Designing a minibinder against an alpha-L-arabinofuranosidase C-terminal domain-containing protein

The binder covers a largely nonpolar surface of strands, loops and short helical segments, with arginines at its rim. This surface belongs to an alpha-L-arabinofuranosidase C-terminal domain-containing protein from Herpetosiphon.

Target sequence: MANVTVQPNDARRNSNGLNATDGGTAVSSSDTYFIPNNGRVVLLVTSTPGCTVTVQTPNSVDGLAVTDLTASVGATKQHVIGPFPTTVYNQADGTIQVTFSAAATLYAVRV

Starting binder, 71 residues: SDDEEEEEAIERVIRRVGEELGVEAEESFRSLERWLRRMGFSRREIVRFFERLAEILKQTGIKTFILADAS

The two are predicted to dock like this:
Amino acid sequence: MANVTVQPNDARRNSNGLNATDGGTAVSSSDTYFIPNNGRVVLLVTSTPGCTVTVQTPNSVDGLAVTDLTASVGATKQHVIGPFPTTVYNQADGTIQVTFSAAATLYAVRV
Amino acid sequence: SDDEEEEEAIERVIRRVGEELGVEAEESFRSLERWLRRMGFSRREIVRFFERLAEILKQTGIKTFILADAS
Repeated sequence: MANVTVQPNDARRNSNGLNATDGGTAVSSSDTYFIPNNGRVVLLVTSTPGCTVTVQTPNSVDGLAVTDLTASVGATKQHVIGPFPTTVYNQADGTIQVTFSAAATLYAVRV
Repeated sequence: SDDEEEEEAIERVIRRVGEELGVEAEESFRSLERWLRRMGFSRREIVRFFERLAEILKQTGIKTFILADAS
């Protein structure tokens, strides 16, 4: 059980394009992931068994609590999740907090 | 004008996505365009983002996606 920081790849600065197949991070349902977020980050997620991706929403909107984001990634499907407005999703340290209900591959991209 | 050129560039990328990756990917990019405009992204930013994202999807074999509604 660990808190893991995943740096997004900056798509605008990669002159050869991105290799998301080899550049992804294997993620575990036992760990919690933190991704630096400037409001322009998306998550590419694949999961062979399928999984639910949960992104915490620590901030209120108009004084009301916002329900955490949940996104279902179907078995054999690939999903792009995001972007994440900073006013809703950012932790105090400028990251978004993400968990996965099963094994998956995560490739975080800043666009 | 620059605005017309940027709108045409967005449409070209979306059509290319449909041709190369399929109609589900094309529909996903159209949904993503609407979301990015709502979030305040400029046309130029959307073109650049779409060109990069389409290249990522082609390289990874990702053909469809679902956008998270963050609002």

None of these binders has been made or assayed, so all structures and outcomes are computed. Each mutant is built on, and compared with, the incumbent, the best design so far. The first incumbent is the starting binder, whose placement on the target is uncertain. Swaps always refer to the binder.

1. What does Q59E do in helix 3? Result: It is predicted to be tolerated, with no gain, and is not kept. The swap turns an amide into an acid, but neither version docks reliably enough to show what the charge meets.

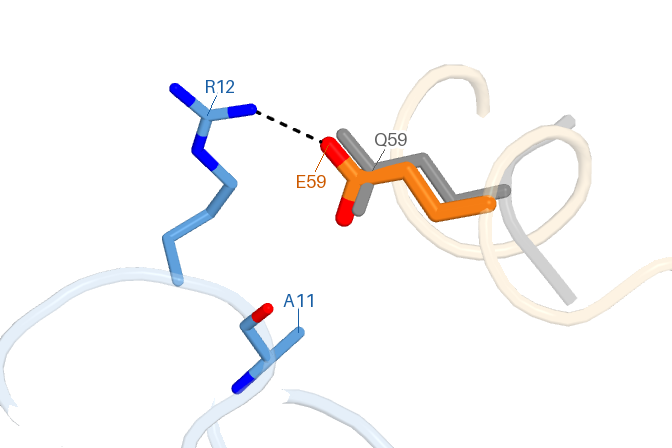
Q59E near target A11 and R12, with the old binder laid onto the new pose (old side chain gray, new orange, target residues blue). Here and below, any dashes link polar atoms that lie close in one sampled model; the discussion ignores those that don't recur across predictions.

2. How does the loop swap F41A fare? Result: The mutant underperforms in silico and is dropped. Alanine removes a large aromatic surface, though there are no dependable contacts to explain the setback.

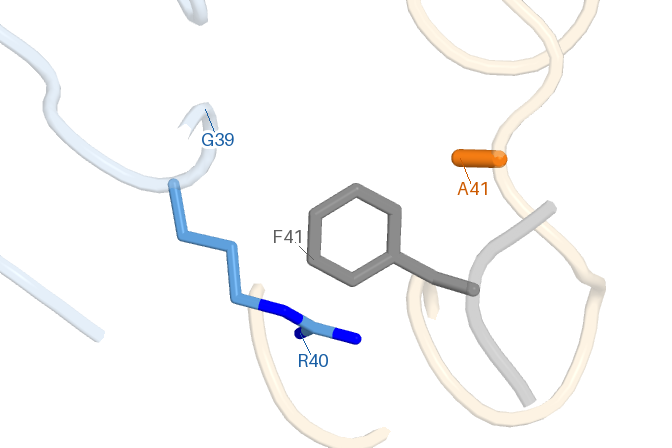
F41A beside target G39 and R40.

3. What follows from I66L in the binder's strand? Result: It is disfavored by the calculation and discarded. Both placements are uncertain, but leucine generally suits strands less well than beta-branched isoleucine, which may matter here.

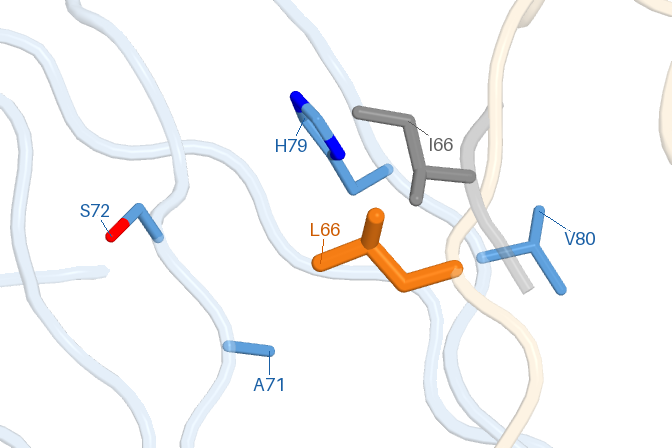
I66L with target A71, S72, H79 and V80.

4. What about F65M, one position earlier in the strand? Result: The mutant is about level by the score, so the incumbent stays. A flexible chain replaces a rigid ring, and the docking remains unresolved.

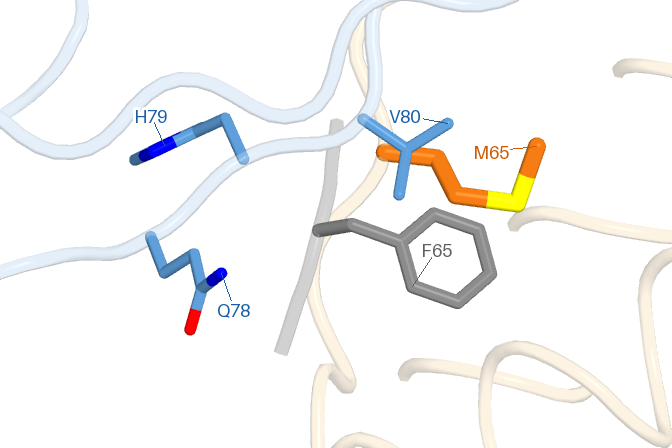
F65M near target Q78, H79 and V80.

5. What does A68E do in the loop after the strand? Result: The calculation is largely indifferent, and the swap is left behind. With either the small methyl group or the longer acid, the binder finds no definite position.

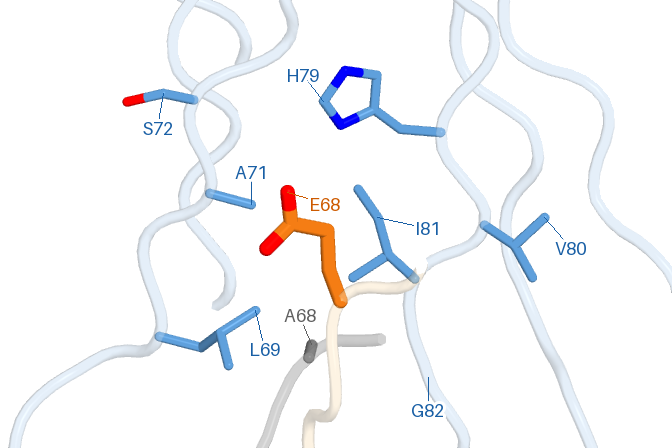
A68E with target L69, A71, S72 and H79 through G82.

6. How does K63S + L67F, in a loop and the strand respectively, compare? Result: The pair is predicted to be tolerated but is not adopted. Contacts can now be read, though they are faint: S63 grazes target K77, and F67 brushes target V80 and G82.

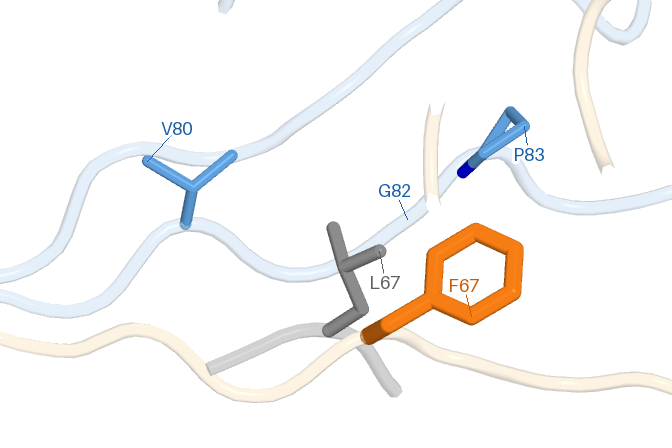
L67F near target V80, G82 and P83.

7. What happens with T60L + L67V, in helix 3 and the strand? Result: This mutant is superior by the score and becomes the incumbent. Where the start has no clear placement, L60 now rests against target A20 and Y107, while V67 just reaches target V80. Added nonpolar contact and valine's preference for strands could both contribute, but neither swap is tested alone.

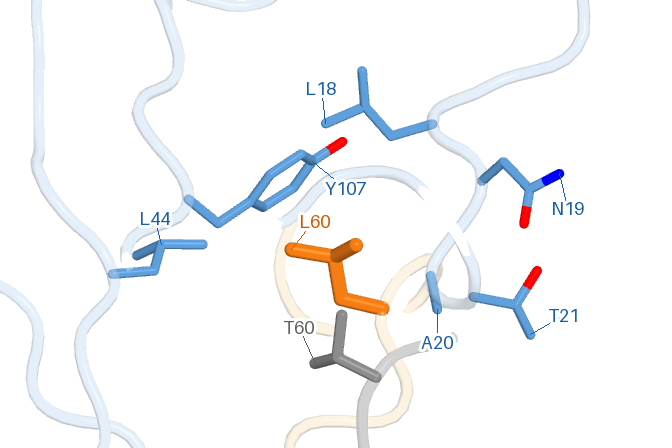
T60L among target L18, A20, L44 and Y107.

8. What is the effect of F49M in helix 3? Result: The mutant is inferior by the score and is set aside. F49 nestles among target R40, V42, P83 and V111, whereas with methionine the docking becomes uncertain. A broad ring probably fills this site better than a narrow chain.

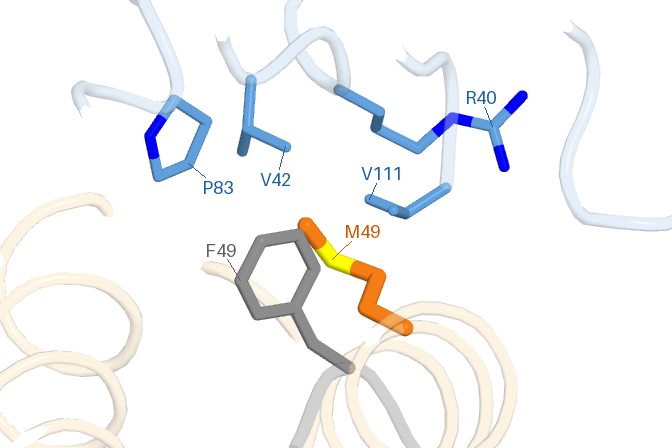
F49M among target R40, V42, P83 and V111.

9. How does L57Y in helix 3 perform? Result: It is predicted to be severely damaging, and leucine stays. L57 makes only light contact with target L44 and V80, yet tyrosine leaves the binder without a reliable placement. Its rigid ring or polar hydroxyl may fit this nonpolar spot poorly.

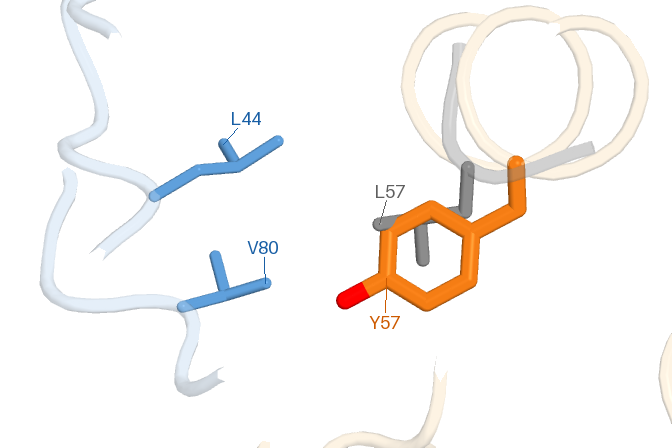
L57Y beside target L44 and V80.

10. What comes of K63P in the loop before the strand? Result: The calculation disfavors it, and the incumbent stands. K63 has no consistent target partner, so lost side-chain contacts do not explain why the docking turns uncertain. Since serine is tolerated here in mutant 6, proline's backbone restriction is a likelier cause than the missing charge.

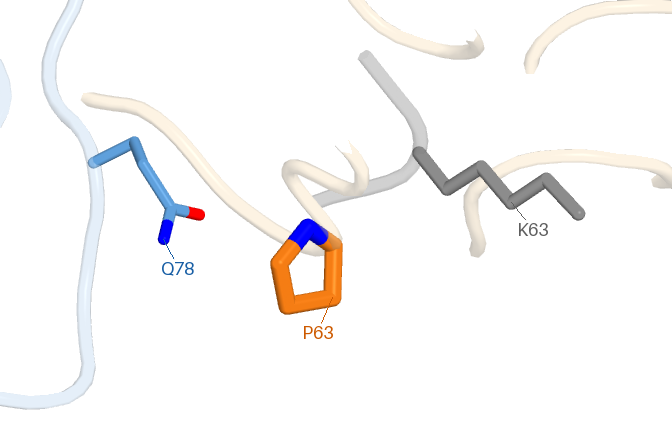
K63P near target Q78.

11. What does L53K do in helix 3? Result: The mutant underperforms by a wide margin in silico and is rejected. L53 only skims target V42 and V111, but the lysine version has no settled position. The swap may push a charge into nonpolar surroundings, at the interface or within the binder's own core.

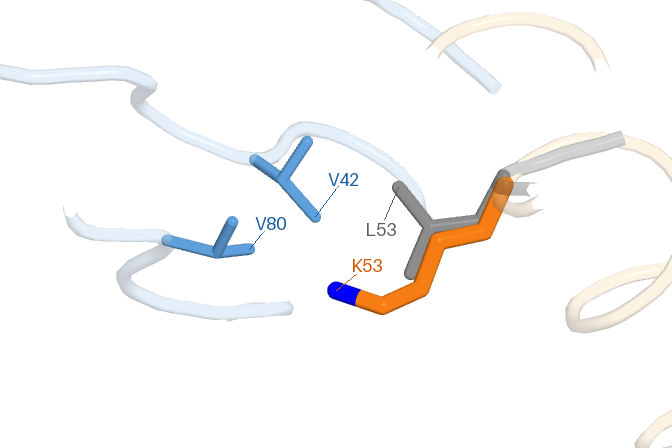
L53K near target V42 and V80, with the mutant laid onto the earlier design's pose.

12. How does W35L in helix 2 compare? Result: It is predicted to be advantageous and is carried forward. Leucine lies against target P83, as tryptophan does. Binder M39 also gains contact with that proline, while binder I56 loses target V109. The smaller side chain may let helix 2 settle differently.

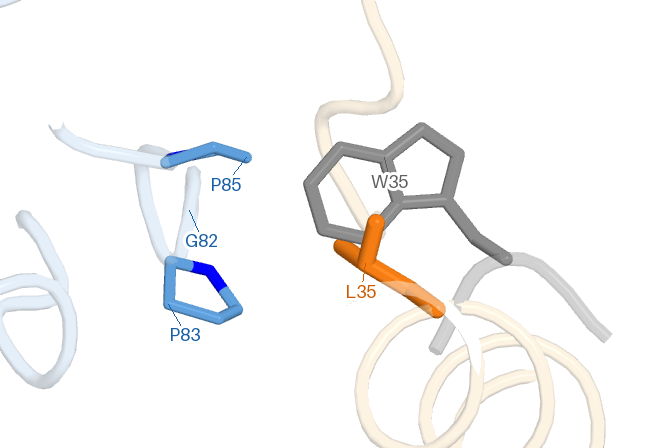
W35L with target G82, P83 and P85.

13. What follows from A70P in the binder's tail loop? Result: The mutant outperforms the incumbent in silico and replaces it. Position 70 moves from target Y89 to V88. Binder L57 and I62 gain packing against target V80, and binder T64 against target H79, while binder M39 loses target P83 and binder A68 loses target I81. Proline may stiffen the tail and help seat the nearby strand.

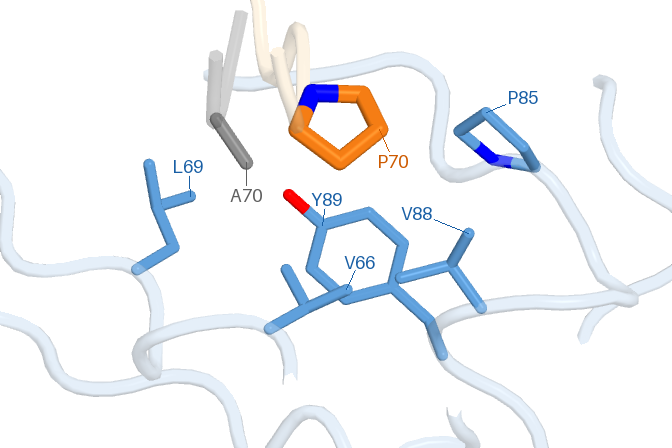
A70P among target V66, L69, P85, V88 and Y89.

14. What is the effect of L57M in helix 3? Result: The calculation strongly favors it, making this the new incumbent. Both side chains press against target V80, so the contacts alone do not explain so large a gain. Given the tyrosine outcome, a flexible, unbranched nonpolar chain may fit where a bulky ring cannot.

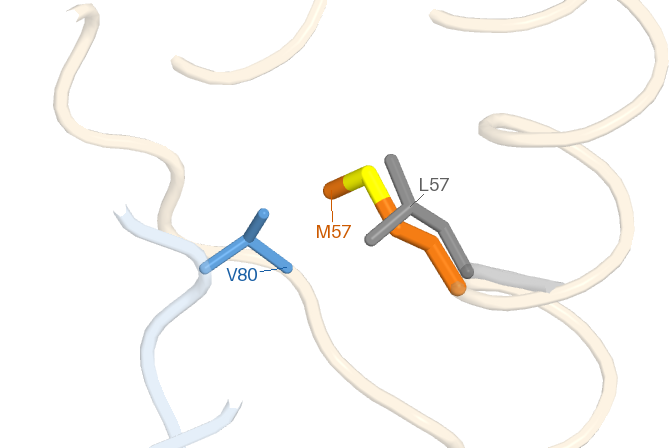
L57M beside target V80.

15. How does F65H + V67A in the strand fare? Result: The mutant is far inferior by the score and is discarded. In the incumbent, F65 covers target V80 and G82, and V67 grazes that glycine; after the swaps, no trustworthy placement remains. Histidine is more polar and alanine is a poorer strand former, so either or both could be responsible.

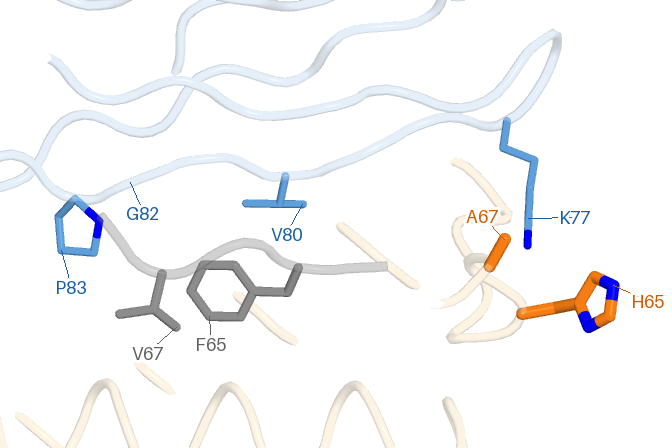
F65H + V67A near target K77, V80, G82 and P83, with the mutant laid onto the earlier design's pose.

16. What happens with L35M + T64E, in helix 2 and the strand? Result: The mutant roughly matches the incumbent in silico and is not retained. M35 keeps target P83 and adds P85. E64 preserves the packing against target H79 and the backbone hydrogen bond to target V80, and forms a salt bridge with target K77. Binder F65 loses target G82, however, which may offset the additions, and salt bridges exposed to water often contribute little.

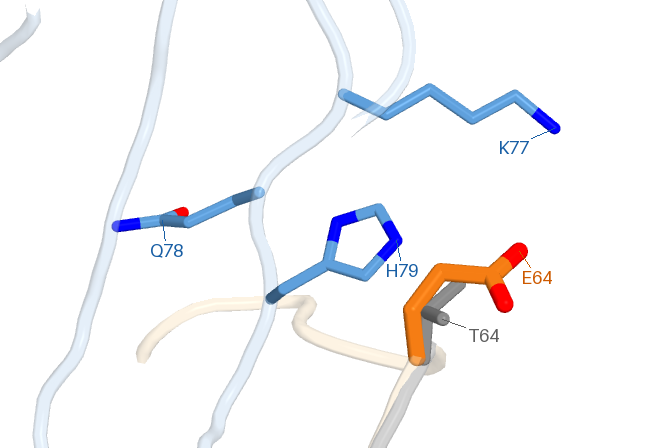
T64E with target K77, Q78 and H79.

The best design overall is mutant 14, which carries W35L + L57M + T60L + L67V + A70P. It is far superior to the start by the score, and its interface is predicted with confidence.

Final sequence: SDDEEEEEAIERVIRRVGEELGVEAEESFRSLERLLRRMGFSRREIVRFFERLAEIMKQLGIKTFIVADPS

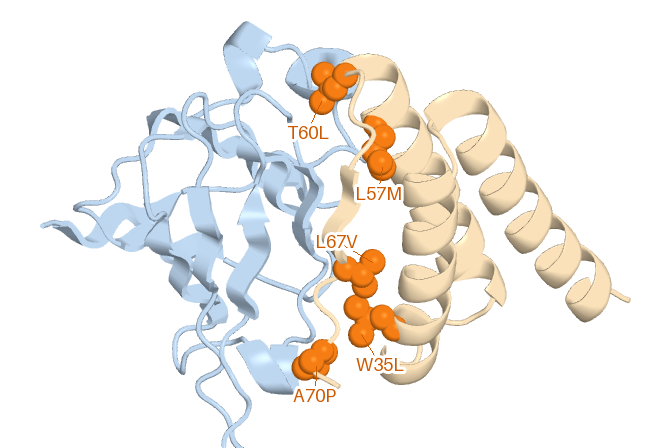
The final complex, with the target pale blue, the binder pale orange and side chains that differ from the start as orange spheres.

What does this target want from a binder? The predictions favor a strand that pairs with the target's own, flanked by nonpolar side chains. Binder T64, I66 and A68 form backbone hydrogen bonds along target V80 and G82. Around them, binder M57, I62 and F65 cover target V80, binder I66 meets target A71, H79 and I81, and binder P70 reaches target V88. Methionine is the preferred residue of those tried at 57, as are isoleucine at 66 and proline at 70.

A second patch centers on target P83, which binder L32, L35 and F49 surround. Here the calculation favors an aromatic ring at 49 and a medium-sized nonpolar chain at 35. Binder L60 and V67 are supported only as a pair, and neither is a main contact in the final model.

The predictions argue against lysine at binder position 53, tyrosine at 57, proline at 63, trimming F41 to alanine, and combining histidine at 65 with alanine at 67. None of the mutants that add a glutamate brings a computed gain, so the fit of nonpolar side chains appears to matter more than added charge.